# Tuning a minibinder against a TerB family protein

The target was a tellurite resistance TerB family protein from Devosia.

Target sequence: MSTAAQDALIQLMVVAASSDDAMSERELRRIETLVGRLPAFEGFDKGRITAVANACIDTLNGSHGLDQLVDDAIAALPVKMQDTAYALVVEITAVDLQLTQEELRFLELVRDKMELDRLVTAAIETAARARHRRMPR

Starting binder: RRRRRPTESEEKKEELEEEIMRLILMMILRQIRYAPRIWWIRQRLKEVEEEGADGELAEELEELIEEEAEEFEEEDEEDEEELEEAEEELEEL

The two are predicted to dock like this:
């Protein structure tokens, strides 16, 4: 997978993580852990994460803002990696399964621009819910 | 082959460099949080104006943009001050 595709995945994850009210060092470490472990990031230099995050600021401040960032990210991805991208965004936003309004709107924006079957997105969402469920008391 | 243990000054320098990188990253991530939030509010404002304007809601959205800008500037200024202090301290080492 190309460096541009890996950068796109990271930018989507960083924006997803930023949808909460407070960006924390904890969320950064979570992104670093995913980049260090997942096959999609094989060969990626983790030292570049800050530069990749910084690179999206001009687009986000532009007149088409977040819409343009998501369009650019999807265009950089092979079509068969779109489910990977959606799964990563869902993983970042659904940690506690109580989505903020901004997180929900971001997930909808990403989902609406991708060429994913409704069954695929539902399966990804269901898997994330199962993985993050707390043990009943 | 023996690896030399860093001195106290070398440890302090490494700590300051890490703090500077962390501050820069947090400032970047604050912009990444701020810009999309403003973009979403502006999208809502456009919708309200196109629907034939609920003027009270449009004013509330404009006030929200101002509040977000003020909060961003306050937090950004605090980080800039911390960054300047850390950079000055590093130069003294």
């Amino acid at each position: 997978m190309s460096t541009a595709a890996q950068d796109a995945l990271i930018q989507l994850m960083v924006v997803a993580a930023s949808s909460d009210d407070a960006m924390s060092e904890r969320e950064l470490r979570r992104i670093e852990t995913l980049v260090g472990r997942l096959p999609a990031f094989e060969g990626f230099d983790k030292g570049r994460i800050t530069a990749v995050a910084n690179a999206c600021i001009d687009t986000l401040n532009g007149s088409h803002g977040l819409d343009q960032l998501v369009d650019d990210a999807i265009a950089a991805l092979p079509v068969k990696m779109q489910d990977t991208a959606y799964a990563l965004v869902v993983e970042i936003t659904a940690v506690d399964l109580q989505l903020t309004q901004e997180e929900l709107r971001f997930l909808e924006l990403v989902r609406d621009k991708m060429e994913l079957d409704r069954l695929v997105t539902a399966a990804i969402e269901t898997a994330a819910r199962a993985r993050h469920r707390r043990m009943p008391r | 082959r023996r690896r030399r243990r860093p001195t106290e000054s070398e440890e302090k320098k490494e700590e300051l460099e890490e703090e500077i990188m962390r501050l820069i990253l947090m400032m970047i991530l604050r912009q990444i949080r701020y810009a999309p939030r403003i973009w979403w509010i502006r999208q809502r404002l456009k919708e309200v104006e196109e629907e034939g304007a609920d003027g009270e809601l449009a004013e509330e959205l404009e006030e929200l943009i101002e509040e977000e800008a003020e909060e961003f500037e306050e937090e950004d200024e605090e980080d800039e001050e911390e960054l300047e202090e850390a950079e000055e301290e590093l130069e003294e080492l």

All structures and binding effects here were computed, so they are plausible estimates rather than measurements.

## Trial 1

After changing the binder's leucine 25 to histidine, arginine 33 to glutamate, alanine 35 to isoleucine and proline 36 to asparagine, predicted binding was far worse than for the starting design. No reliable complex emerged. The binder's Arg33 had formed a salt bridge with target Asp21, which glutamate would probably repel, though any of the changes could have contributed.

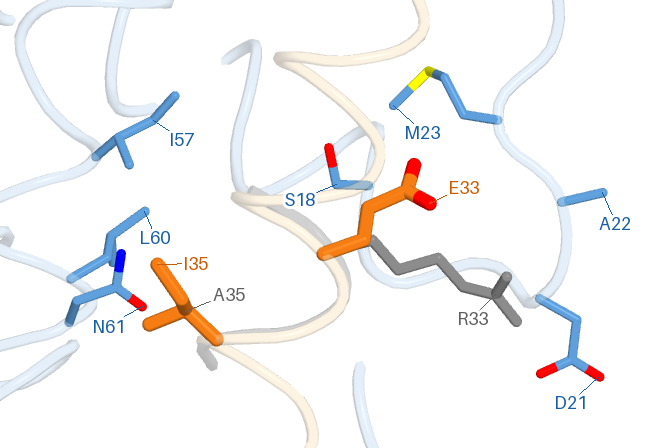
Glu33 and Ile35 overlaid on the earlier pose near target Asp21 and Leu60, with old side chains gray, new ones orange and target residues blue. Throughout, dashed lines are the polar contacts of just the one model drawn; the text goes by what most predictions agree on, which may be fewer bonds.

## Trial 2

Changing leucine 25 to threonine, isoleucine 28 to serine, glutamine 31 to glutamate and arginine 33 to glutamine seemed to diminish predicted affinity sharply. The binder's placement became uncertain. Its Leu25 and Ile28 had rested against target residues including Leu28 and Ile57, respectively, and smaller polar groups presumably covered that surface poorly.

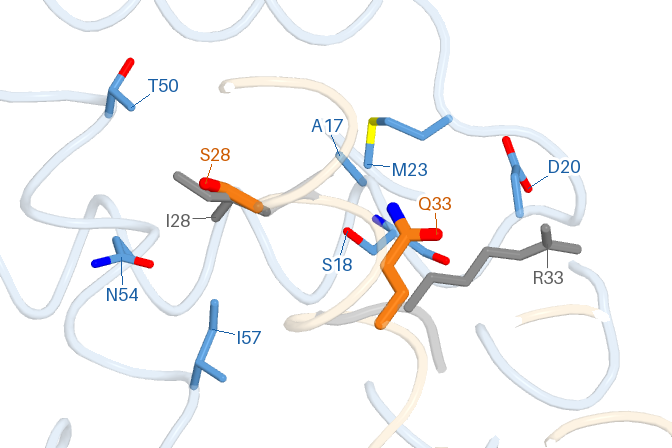
Gln33 and Ser28 overlaid on the earlier pose near target Ser18, Asn54 and Ile57.

## Trial 3

With isoleucine 28 changed to histidine, the binder was predicted to grip the target far worse. Its isoleucine had nestled against target Ala53, Asn54 and Ile57. A flat, polar ring probably fitted badly there, and this change alone left no dependable binding arrangement.

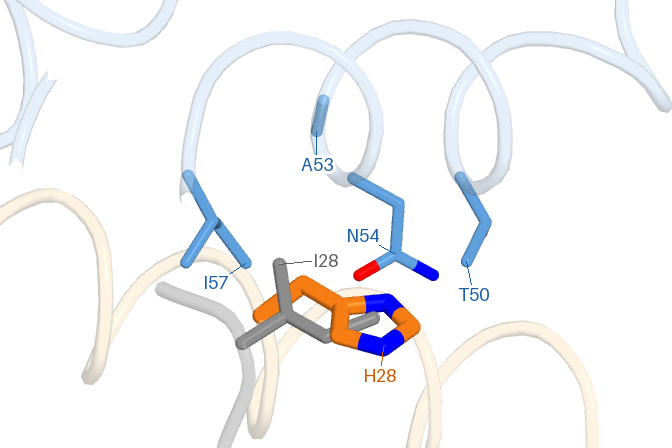
Isoleucine 28 to histidine, beside target Ala53, Asn54 and Ile57.

## Trial 4

Arginine 33 to tyrosine and tryptophan 39 to isoleucine were evaluated together, and the prediction was strongly unfavorable. The binder found no settled position. The pair removed both the charge facing target Asp21 and the broad ring lying along target His64 through Asp67, so the blame could not be divided.

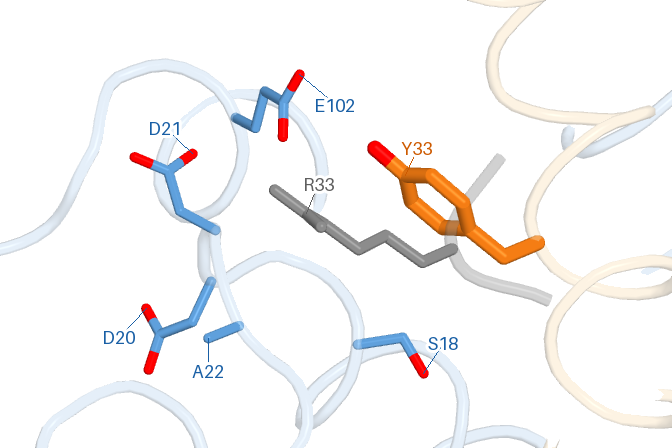
Tyr33 overlaid on the earlier pose near target Asp21 and Glu102.

## Trial 5

Changing isoleucine 28 to threonine hindered predicted binding. Threonine still touched target Ala53, Asn54 and Ile57 and added a hydrogen bond to Asn54, but the binder's Arg33 lost its salt bridge with target Asp21. Threonine's branched shape may explain why it fared less badly than histidine, while its polarity probably suited the spot less than isoleucine did.

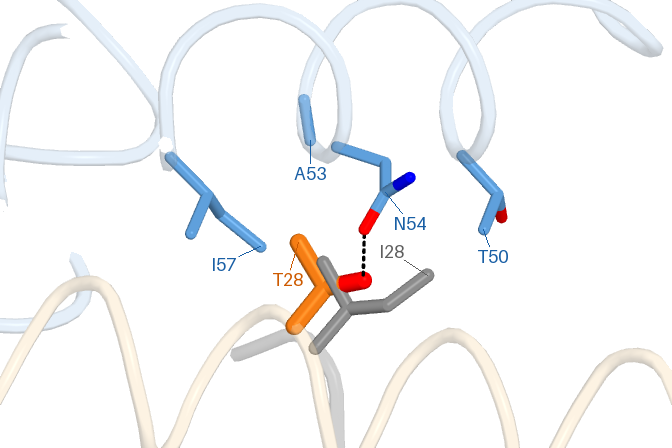
Isoleucine 28 to threonine, beside target Ala53, Asn54 and Ile57.

## Trial 6

With methionine 26 to isoleucine, isoleucine 32 to valine, arginine 37 to valine and tryptophan 39 to tyrosine included, the binder was expected to fall far short of the working design. Its position was unresolved. Shrinking binder residues 32 and 39 may have loosened the packing, and valine could not replace Arg37's salt bridge to target Glu102.

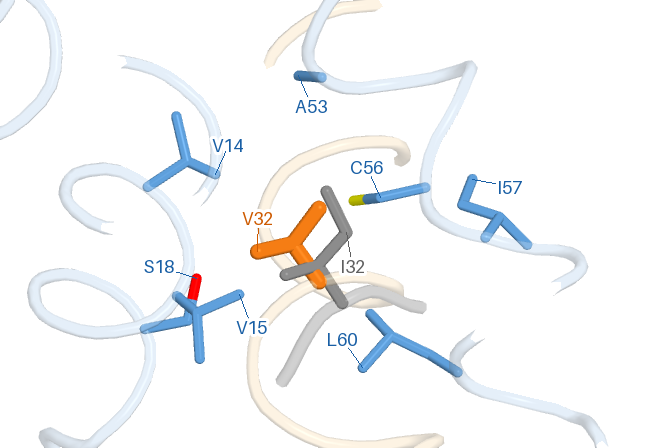
Val32 overlaid on the earlier pose near target Val14, Cys56 and Leu60.

## Trial 7

Following changes of methionine 26 to leucine, leucine 29 to methionine, glutamine 31 to leucine and glutamate 87 to isoleucine, modelled binding was far worse. No convincing complex formed. The binder's Leu29 and Gln31 had touched target Leu28 and Ile57, respectively, while the other two had no lasting contact. These contacts did not explain so large a drop.

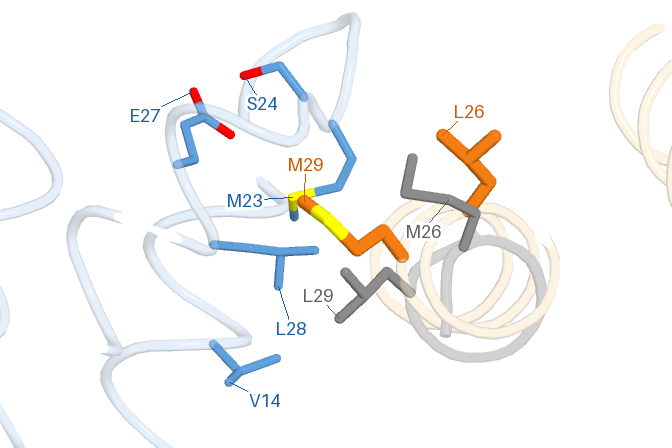
Met29 and Leu26 overlaid on the earlier pose near target Met23 and Leu28.

## Trial 8

Changing arginine 22 to histidine, methionine 26 to phenylalanine, arginine 33 to glutamate and alanine 35 to threonine appeared to weaken computed affinity greatly. The binder could not be placed reliably. Both arginines had faced acidic target residues, Glu25 and Asp21, so lost charge complementarity was one possible cause.

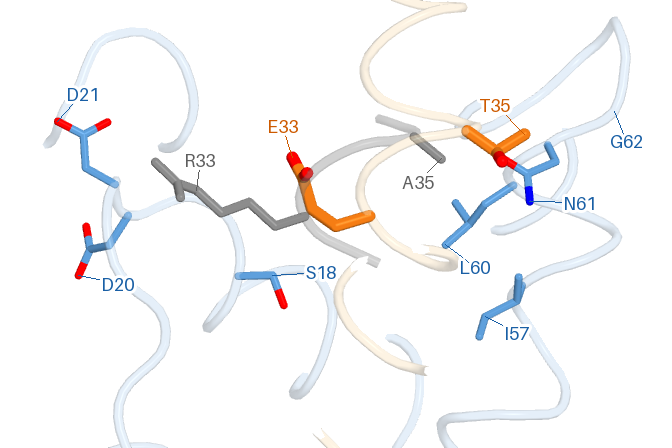
Glu33 and Thr35 overlaid on the earlier pose near target Asp21 and Leu60.

## Trial 9

With isoleucine 32 to valine and isoleucine 38 to valine, the predicted grip was worse. The binder's shorter Val32 kept target Val14, Val15 and Leu60 but no longer reached Ala53 or Cys56. Binder position 38 made no consistent contact either way, so thinner packing at 32 was the likelier cause in this setting.

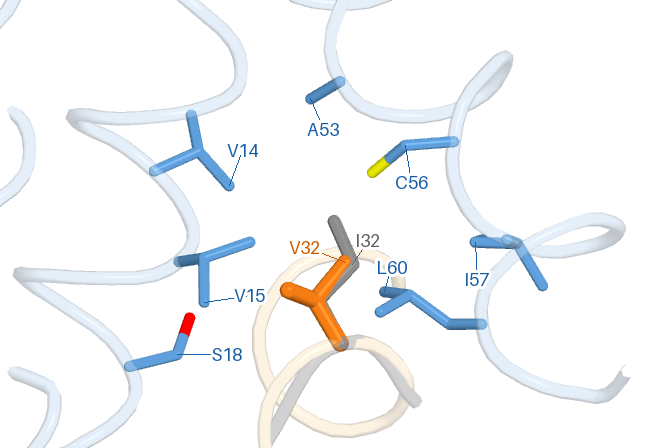
Isoleucine 32 to valine, among target Val14, Ala53, Cys56 and Leu60.

## Trial 10

Leucine 25 to isoleucine and proline 36 to leucine were evaluated together, and the prediction was favorable. The binder's Pro36 had touched only target Leu66, whereas Leu36 also reached Val15, Ser18 and Leu60. Leucine probably filled this largely hydrophobic patch better, and it suits a helix better than proline does.

The binder's Ile25 kept target Leu28 but lost Thr50, and its Trp39 lost a hydrogen bond to the backbone of target His64. Both changes entered the working design.

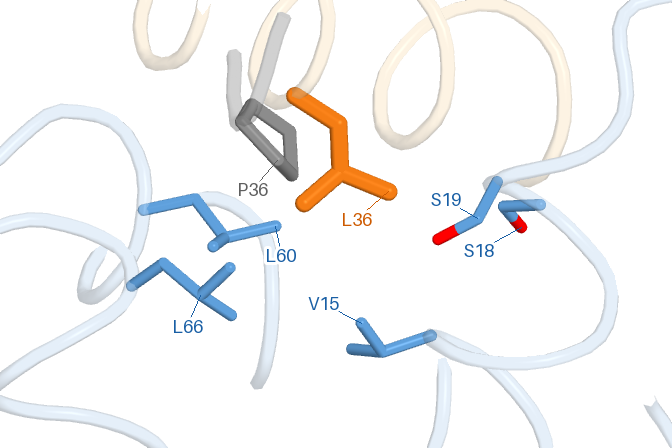
Proline 36 to leucine, among target Val15, Ser18, Leu60 and Leu66.

## Trial 11

Changing arginine 33 to glutamate severely hindered predicted binding. In the working design, this arginine formed salt bridges with target Asp21 and Glu102. Reversing its charge was enough to leave no credible complex, probably because it set one acid against others.

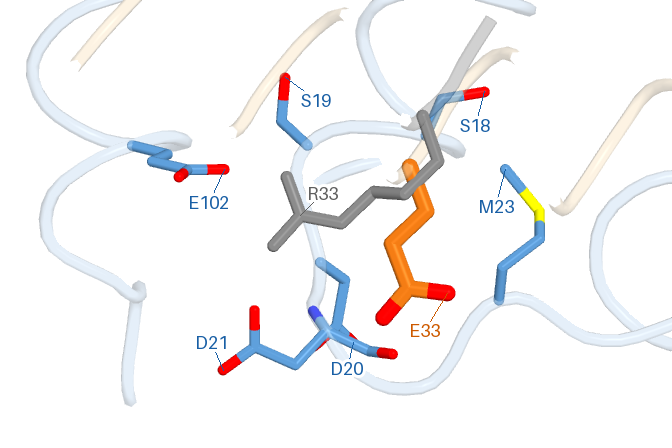
Glu33 overlaid on the earlier pose near target Asp20, Asp21 and Glu102.

## Trial 12

With glutamate 18 changed to aspartate, the binder was expected to track the working design closely. Neither side chain held a contact with the target, and the charge stayed the same. The change was not kept.

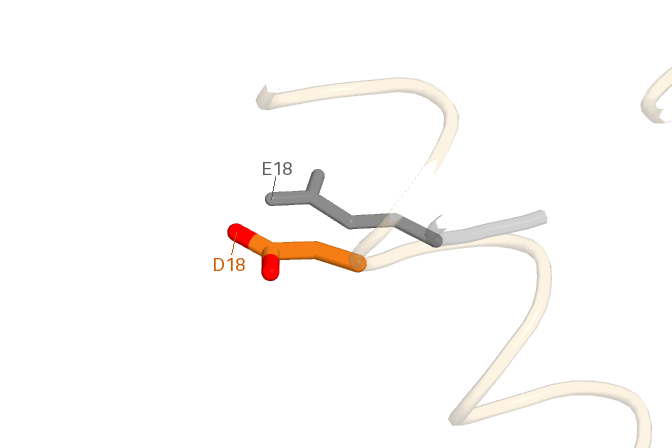
Glutamate 18 to aspartate, with no target residue close enough to draw.

## Trial 13

After changing leucine 36 to glutamate, the target was predicted to be bound worse than by the working design. Glutamate hydrogen-bonded to target Ser19 but abandoned Val15, Ser18, Leu60 and Leu66. The binder's Trp39 also recovered its hydrogen bond to target His64, yet these polar gains apparently could not replace the hydrophobic packing.

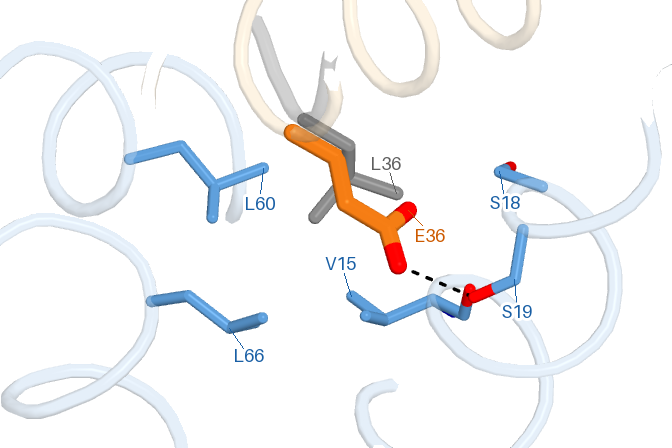
Leucine 36 to glutamate, near target Ser19, Leu60 and Leu66.

## Trial 14

Changing methionine 21 to glutamate seemed to enhance predicted affinity. Methionine had only grazed target Thr50, glutamate made no lasting contact, and the binder's Ile32 lost touch with target Ile57. The contacts did not explain the gain. Glu21 joined the working design.

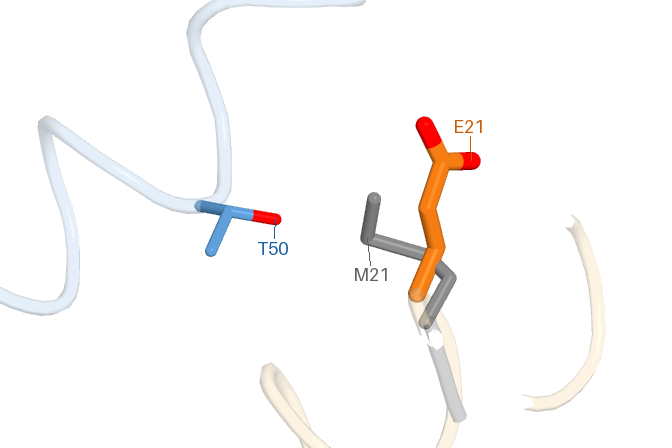
Methionine 21 to glutamate, near target Thr50.

## Trial 15

With arginine 22 to isoleucine, leucine 23 to histidine, isoleucine 32 to valine and alanine 35 to leucine, the modelled grip was better. The binder's Ala35 had touched only target Leu60, while Leu35 also reached Ile57 and Asn61. Its Ile22 traded salt bridges with target Glu25 and Glu32 for packing against Glu25, and His23 made no steady contact.

The binder's Val32 again gave up target Ala53 and Cys56, but gained Val14. Elsewhere, binder Met26, Leu29 and Arg30 picked up target Leu28, Val14 and Met23, respectively. This broader packing may have offset the smaller valine, though no single change could be credited. All four were carried forward.

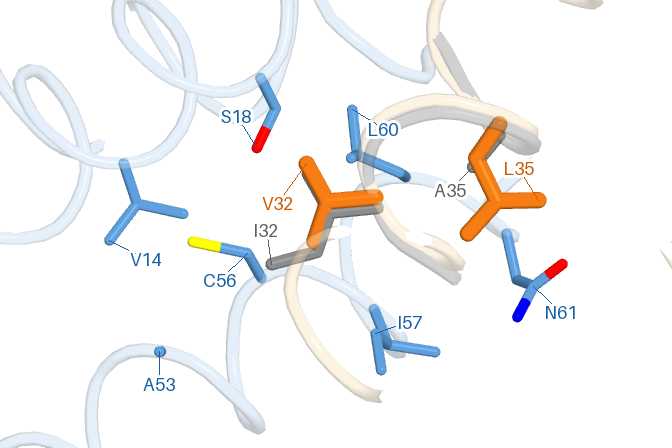
Isoleucine 32 to valine and alanine 35 to leucine, near target Val14, Ile57, Leu60 and Asn61.

## Trial 16

Glutamate 19 to aspartate and isoleucine 25 to leucine were evaluated together, and the prediction was neutral. Binder position 19 stayed out of steady contact, while Leu25 kept target Leu28 and lost Thr50. Either hydrophobic isomer seemed acceptable there, and neither change was kept.

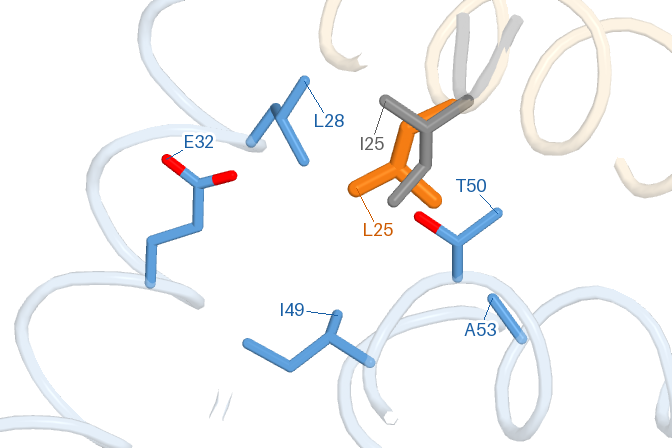
Isoleucine 25 to leucine, near target Leu28 and Thr50.

## What this target wants

The best design came from trial 15, with a confidently modelled interface and far better predicted binding than the start.

Final binder: RRRRRPTESEEKKEELEEEIEIHIIMMILRQVRYLLRIWWIRQRLKEVEEEGADGELAEELEELIEEEAEEFEEEDEEDEEELEEAEEELEEL

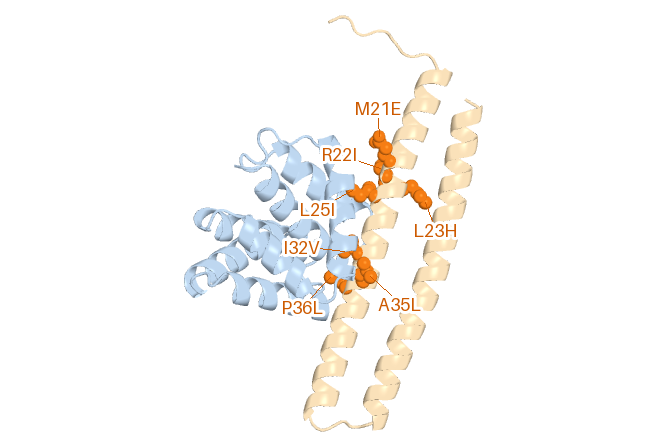
The final complex, with the target pale blue, the binder pale orange and side chains that differ from the start shown as orange spheres.

The predictions favored a hydrophobic stripe along the binder's first helix. It ran from isoleucine or leucine at 25, against target Leu28, through Ile28, against target Ala53 and Asn54, to Val32, Leu35 and Leu36 around target Leu60. Valine at 32 was part of a gain only alongside other changes, including the larger residue at 35. Beyond these, the binder's Trp39 lay along target His64 through Asp67 and its Trp40 met target Leu66, Glu102 and Arg105, though neither was tested alone.

The predictions also favored positive charge beside the target's acidic loop. In the final complex, the binder's Arg33 hydrogen-bonded to the backbone of target Asp21, and its Arg37 formed a salt bridge with that residue. Further along, binder Glu47 paired with target Arg105. At the edge, glutamate was preferred to methionine at binder position 21, for unclear reasons.

The clearest things to avoid were an acid at binder position 33 and polar replacements at 28 or 36. At those last two positions, even a new hydrogen bond did not make up for losing a hydrophobic side chain in the predictions.